# Editing a nanobody against RelE

The target is the protein RelE: MAWTIDYTDTAKTQLRKLDKQSAKRILDFMDERVSSRDDPRTTGKALTGPLGGLWRYRVGDFRVICDIQDGALRILVVQLGNRREAYR

The starting binder is a 124-residue nanobody: QVQLQESGGGLVQPGGSLRLSCAASGFTIRDDGMSWVRQAPGEGREWVSGISLIRGNTDYADSVKGRFTIARDNVKNTLYLLMDSLKSDDTAVYYCAKINLLAYNLGIDAAESWGQGTQVTVSS

Co-folded model of the target and the binder:
């Protein structure tokens, strides 16, 4: 069985606000996570505390926050962006 | 446009209960972290409670643990704060906040949007 990628409306909006090159880097990175036979958790980091159960990947200066749903073999990208945008 | 509208505040006696509501529009509340923050007269803002996106993990300030419950209704796109055993030092304007999770916390420093607040007054 193969993993699938989905994006929330929030994540899609955030992608549309990025320059084309940055958006492509993130999309290509996420596609790599599902195209391989690898566990999606081989890279990235588990979030803790109130964000427990979510997963974070780094793509250059960007952070991609996901809900990895093992039962559905689905990686849901819930938010993404540059650290500077978090403090706007 | 993201909009947050708090309601449900009022005057209540010590030991009483209130339910605050925060109607959200312009985004799907389940897809974001959400928090309640309060500000008493002459004081700074104090984080009260937060709920994480999707999974709905909750956290509370020590001052309200066991008395307050944060909840989310994804159908109504509404955040709630159920307040029990209210004390005079719970008197404040209560705000809901949409949280940018790229800061990896549900606190005030991660808030990107705020409502206008609803007044809660606890007096005998």
């Amino acid at each position: 069985m193969a993993w699938t990628i989905d994006y929330t409306d929030t994540a899609k909006t955030q992608l549309r606000k990025l320059d084309k090159q940055s958006a492509k880097r993130i999309l290509d990175f996420m596609d790599e996570r599902v195209s391989s036979r690898d566990d999606p958790r081989t890279t990235g980091k588990a979030l803790t505390g109130p964000l427990g159960g979510l997963w974070r990947y780094r793509v250059g200066d960007f952070r991609v926050i996901c809900d990895i749903q093992d039962g559905a073999l689905r990686i849901l990208v819930v938010q993404l962006g540059n650290r500077r945008e978090a403090y706007r | 446009q993201v909009q947050l509208q708090e309601s449900g505040g009022g005057l209540v006696q010590p030991g009483g209960s209130l339910r605050l509501s925060c109607a959200a529009s312009g985004f799907t509340i389940r897809d974001d972290g959400m928090s309640w923050v309060r500000q008493a007269p002459g004081e700074g803002r104090e984080w009260v409670s937060g709920i994480s996106l999707i999974r709905g993990n909750t956290d509370y300030a020590d001052s309200v643990k066991g008395r307050f419950t944060i909840a989310r209704d994804n159908v109504k796109n509404t955040l709630y704060l159920l307040m029990d055993s209210l004390k005079s030092d719970d008197t404040a304007v209560y705000y809901c906040a949409k949280i940018n999770l790229l800061a990896y916390n549900l606190g005030i420093d991660a808030a990107e949007s705020w409502g206008q607040g609803t007044q809660v007054t606890v007096s005998s």

The site on RelE centres on strands that carry hydrophobic Ile65, Leu76, Val78 and Leu80 alongside polar Arg56, Arg63, Asp67 and Gln79. It also takes in the target's loop from Leu47 to Leu54, the stretch from Thr8 to Thr10, and Ala86 near the C-terminus. Numbering is sequential along each chain, with no antibody scheme applied.

All structures and outcomes here are computed predictions that have not been measured. Each round edits the best design so far, called the template.

## Round 1: D31E and S52M

With D31E and S52M, predicted binding rises sharply, and both edits enter the template. In CDR1, Glu31 rests against the target's Thr8, as aspartate did. In CDR2, Ser52 only grazed RelE's Pro50 and Leu51, while methionine reaches its Leu54. The binder's Ile99 also gains a backbone hydrogen bond to target Gln79. This round alone cannot credit either edit.

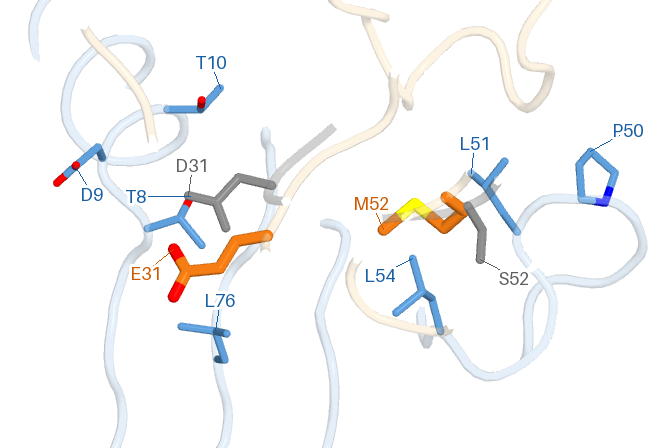
D31E and S52M, with old side chains in gray, new ones in orange, and target residues including Thr8, Pro50 and Leu54 in blue. Only one of the repeated predictions is pictured each time, with dashes for its possible hydrogen bonds; the discussion ignores those that don't recur across predictions.

## Round 2: Y104Q

Swapping in Y104Q is expected to weaken binding, so the template stays. In CDR3, Tyr104 lies against the target's Leu47 and Arg56. Glutamine trades that packing for a backbone hydrogen bond to RelE's Thr48, and the binder's Ile99 and Leu101 lose their backbone bonds to target Gln79. The ring's broad surface is probably missed.

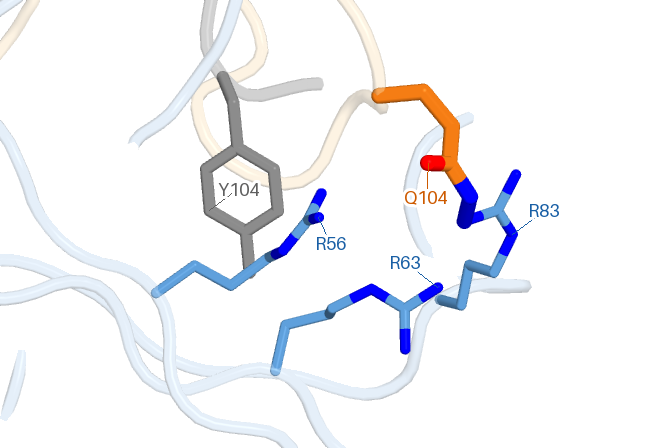
Y104Q beside target Arg56, Arg63 and Arg83, with the old binder laid onto the new pose.

## Round 3: L102I, Y104F and L106I

Modelled affinity following L102I, Y104F and L106I turns out lower, and the edits are dropped. All three CDR3 positions keep their partners and add others on RelE: Ala86 for Ile102, Arg63 and Ile65 for Phe104, and Leu51 for Ile106. The contacts do not explain the loss.

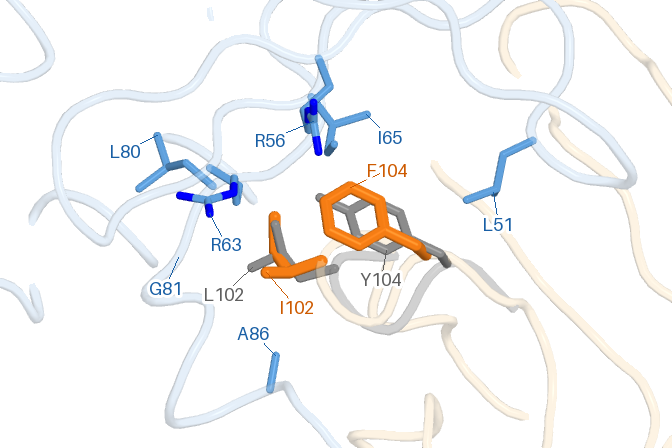
L102I and Y104F among target Arg56, Arg63, Ile65 and Leu80.

## Round 4: D32T, I54M and E112G

For D32T, I54M and E112G, the computed verdict is strongly unfavorable, and none is kept. The binder's Asp32 hydrogen-bonded to target Thr10 and Gln79, whereas threonine here hardly reaches Gln79. Met54 gives up isoleucine's packing against RelE's Asp67 and Leu76. Binder position 112 has no lasting target contact either way. The lost contacts plausibly matter, but the blame cannot be divided.

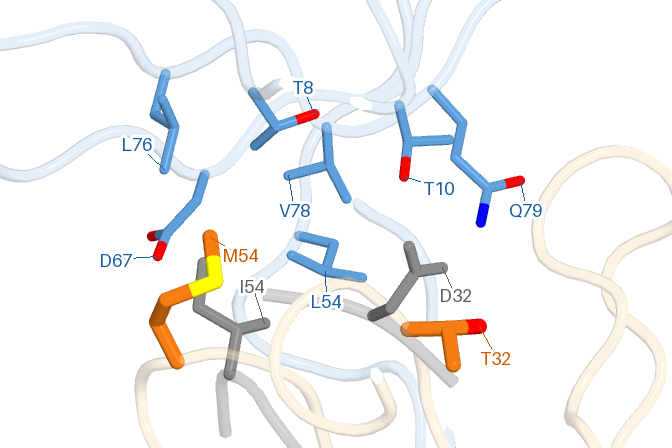
I54M and D32T with target Thr10, Asp67, Leu76 and Gln79.

## Round 5: Y104F

With Y104F alone, predicted binding is about unchanged, and the template keeps tyrosine. Phenylalanine still covers the target's Leu47 and Arg56 and adds its Ile65, so the hydroxyl looks dispensable. That points to one or both isoleucines as the likely trouble in round 3.

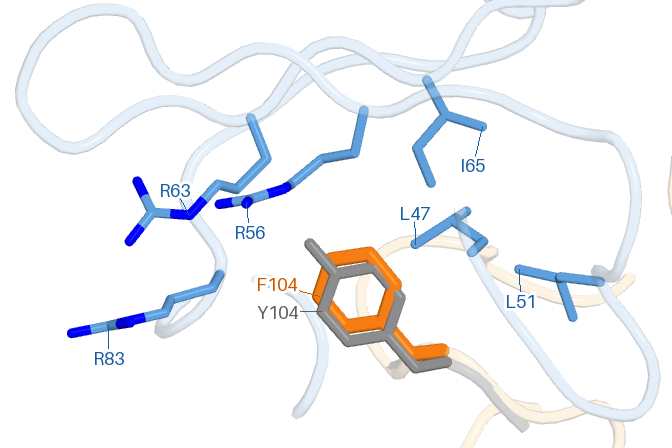
Y104F among target Leu47, Arg56 and Ile65.

## Round 6: A103K

Set against the template, the A103K variant is predicted to bind tighter, and it takes over. The binder's Ala103 only brushed target Ala86. Lysine lies along RelE's Ala86 and Tyr87 and hydrogen-bonds to the Ala86 backbone, while the neighbouring binder Leu102 also meets Ala86. A longer reach toward this edge of the site seems to help.

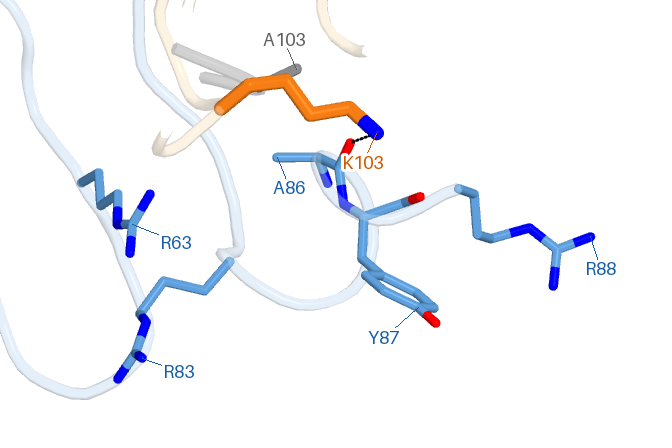
A103K near target Ala86, Tyr87 and Arg88.

## Round 7: R55S and Y104D

With R55S and Y104D, modelled binding drops, so neither is carried forward. Serine loses Arg55's salt bridge to target Asp67 and its packing against RelE's Gly53 and Leu54. Asp104 forms salt bridges to the target's Arg56 and Arg63, which tyrosine only skims in this template, and backbone bonds to its Thr48. Those new charge pairs apparently fail to cover what the two edits remove.

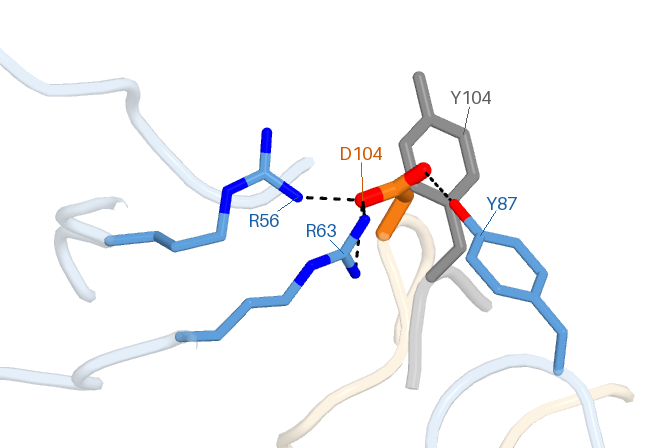
Y104D with target Arg56, Arg63 and Tyr87.

## Round 8: D32T, L53P and N105G

Swapping in D32T, L53P and N105G is expected to make a stronger binder, and all three join the template. Thr32 keeps the hydrogen bond to target Gln79. Pro53 settles against RelE's Leu54 and Val78, where leucine had no stable contact, and Gly105 comes just within reach of its Leu51. The binder's Glu31 also gains hydrogen bonds to target Thr10. Proline's compact ring may suit its hydrophobic spot, though its share is not isolated.

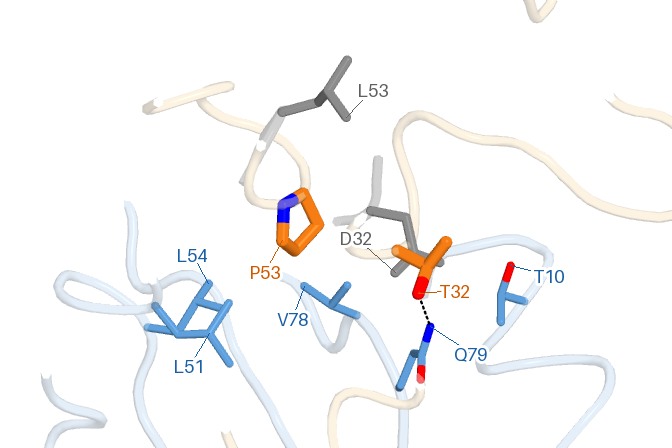
D32T and L53P with target Thr10, Leu54, Val78 and Gln79.

## Round 9: L101F

Computed affinity following L101F turns out far lower, so leucine stays. Leu101 fits against the target's Leu51 and Gln79. Phenylalanine spreads across RelE's Leu51, Leu54 and Ile65, but the binder's Leu102 loses Ile65 and its Leu106 loses Leu51. The larger ring probably crowds its CDR3 neighbours out of place.

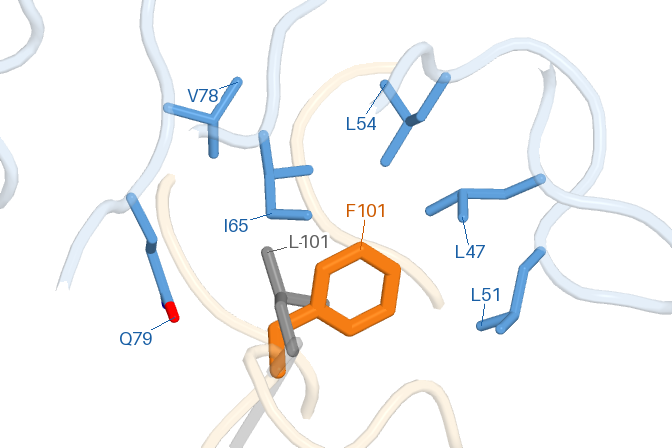
L101F among target Leu51, Leu54, Ile65 and Gln79.

## Round 10: R30S, E31D and M52S

For R30S, E31D and M52S, the predicted verdict is neutral, and the template stands. Binder position 30 makes no steady contact with either side chain. Asp31 keeps most of glutamate's contacts, but loses a bond to the backbone of target Asp9 along with the close approach to its like charge. Ser52 gives up packing against RelE's Leu51 and Leu54, while the binder's Asn57 gains a bond to the backbone of target Gly52. Gains and losses may cancel.

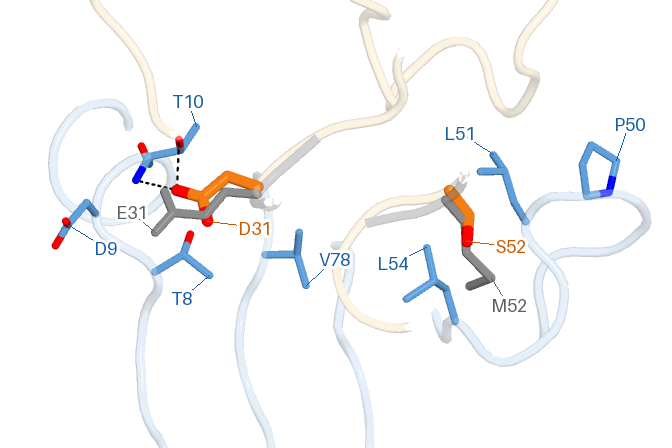
E31D and M52S with target Asp9, Thr10, Leu51 and Leu54.

## Round 11: T32I

With T32I, modelled binding deteriorates relative to the template, which keeps threonine. Isoleucine has a similar branched shape but no hydroxyl, so it leans on target Thr10 and forfeits the hydrogen bond to RelE's Gln79. This position appears to need a polar group.

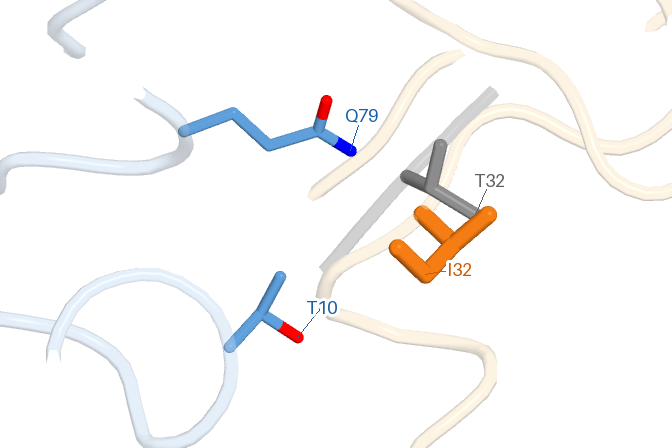
T32I with target Thr10 and Gln79.

## Round 12: R55K

The R55K variant and the template are predicted to bind about equally, and arginine stays. Lysine loses the hydrogen bond to the backbone of target Ile68 but preserves the salt bridge to RelE's Asp67. That suggests the positive charge is the important part.

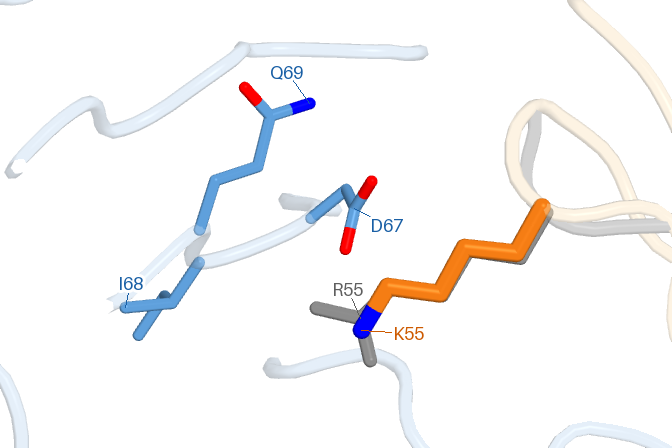
R55K beside target Asp67, Ile68 and Gln69.

## Round 13: R55F

With R55F, computed binding drops steeply, and the edit is discarded. Phenylalanine still touches target Asp67, but can neither pair with its charge nor bond to the backbone of RelE's Ile68. Given how lysine fares, the missing salt bridge is the likely cause.

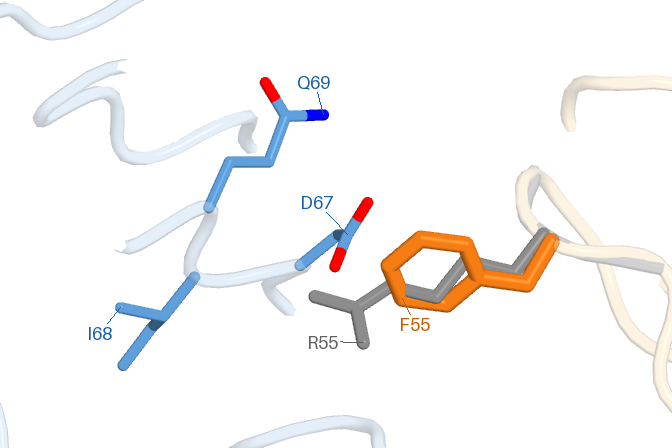
R55F beside target Asp67, Ile68 and Gln69.

## Round 14: M52S

Swapping in M52S alone is expected to strengthen binding, so the starting serine returns to the template. Methionine's packing against target Leu51 and Leu54 disappears, and the binder's Asn57 regains its hydrogen bond to the backbone of RelE's Gly52. A small residue may let CDR2 sit better against that loop.

By comparison, R30S and E31D together seem to offset this gain in round 10. Glu31 may likewise have driven round 1, although the surrounding residues differed then.

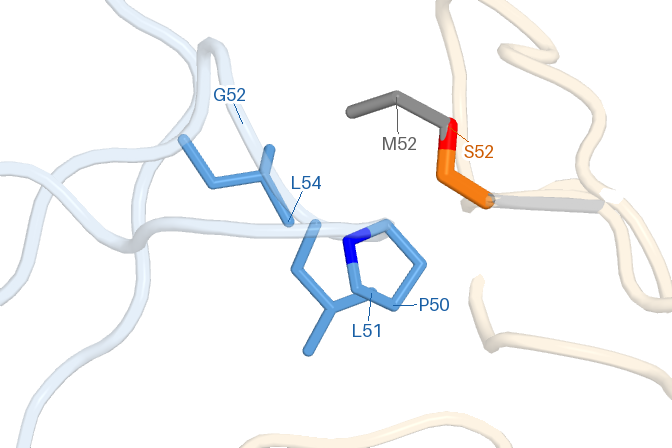
M52S near target Pro50, Leu51, Gly52 and Leu54.

## Round 15: R55M and L102N

Predicted affinity following R55M and L102N turns out far lower, and neither is kept. Met55 touches target Gly53 and loses the salt bridge to RelE's Asp67. Asn102 bonds to the backbone of target Leu80, but abandons leucine's packing against RelE's Ile65, Leu80 and Ala86. Losing a charge pair and hydrophobic contact together probably accounts for the fall.

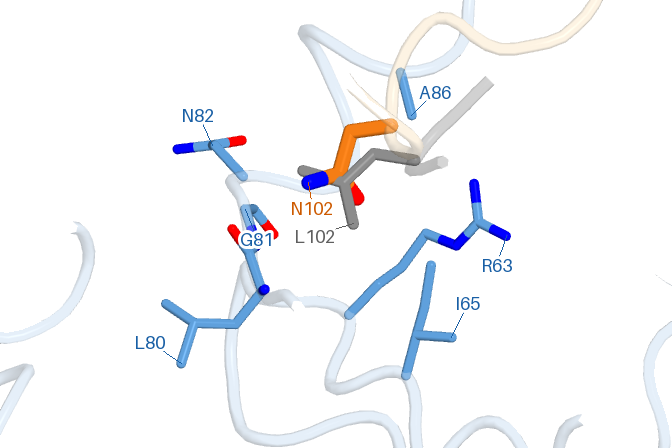
L102N among target Ile65, Leu80, Gly81 and Ala86.

## Round 16: D59F and G105Y

For D59F and G105Y, the modelled verdict is strongly unfavorable, leaving the template as it is. Phe59 presses against target Pro50, which aspartate scarcely reached, and Tyr105 only grazes RelE's Leu51, as glycine did. Both edits add bulk, but the contacts give no clear reason for the loss.

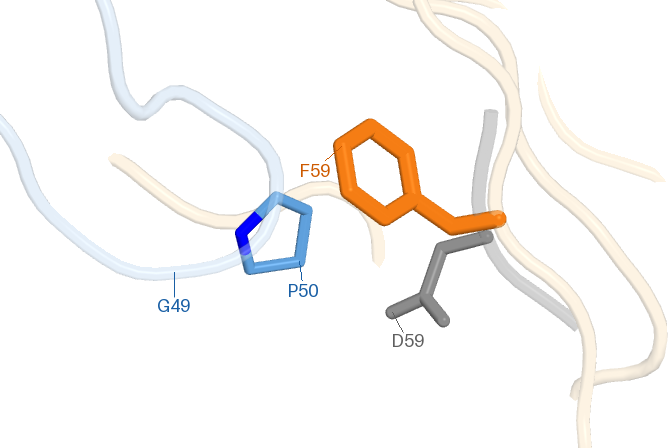
D59F beside target Gly49 and Pro50.

## Round 17: K103Y and G105N

With K103Y and G105N, predicted binding is about unchanged, and the template is retained. Tyr103 rests against target Ala86 as lysine did, although the binder's Leu102 loses that contact. Asn105, like glycine, has little contact with RelE's Leu51. Unless the edits offset each other, reach may count for more than charge at position 103.

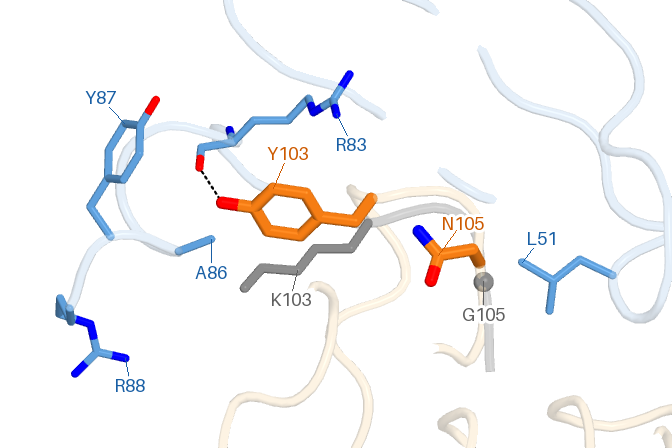
K103Y and G105N with target Leu51, Ala86 and Tyr87.

## The best design: D31E, D32T, L53P, A103K and N105G

The template from round 14 ranks highest overall: QVQLQESGGGLVQPGGSLRLSCAASGFTIRETGMSWVRQAPGEGREWVSGISPIRGNTDYADSVKGRFTIARDNVKNTLYLLMDSLKSDDTAVYYCAKINLLKYGLGIDAAESWGQGTQVTVSS

It is predicted to bind far better than the start, and its interface is modelled with confidence.

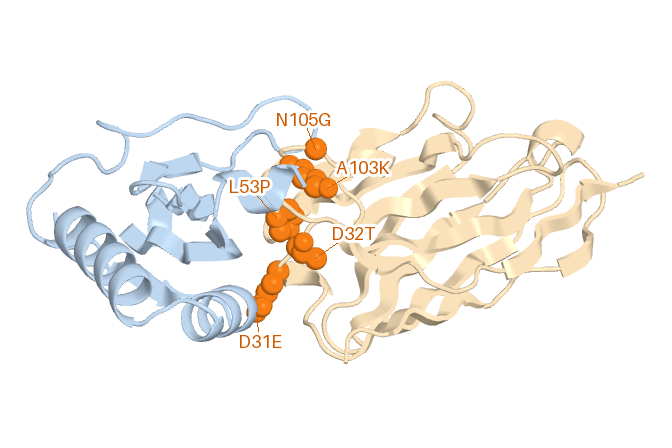
The whole final complex, with RelE in pale blue, the nanobody in pale orange, and side chains that differ from the start as orange spheres.

## What RelE wants from a binder

In CDR2, the predictions favor a positive charge at position 55, either arginine or lysine, paired with target Asp67. Nearby, the binder's Pro53 and Ile54 cover RelE's Leu54, Val78 and Leu76, and in that setting serine beats methionine at binder position 52. In CDR1, they favor Glu31 against target Thr8 to Thr10, and a small hydrogen-bonding side chain at 32 for target Gln79.

In CDR3, the favored pattern is leucine at 101, 102 and 106, spread over RelE's Pro50, Leu51, Ile65 and Leu80. Binder position 103 benefits from a side chain long enough to reach target Ala86, and 104 does well with tyrosine or phenylalanine against target Leu47 and Arg56.

The predictions argue against removing the binder's charge at 55, or placing phenylalanine at 101, isoleucine at 32 or glutamine at 104. Methionine at 54, asparagine at 102, isoleucines at 102 and 106, and aromatic rings at 59 and 105 are also suspect, though tested only in combinations. Extra contacts alone are a poor guide, since several variants gain them and are still predicted to bind more weakly.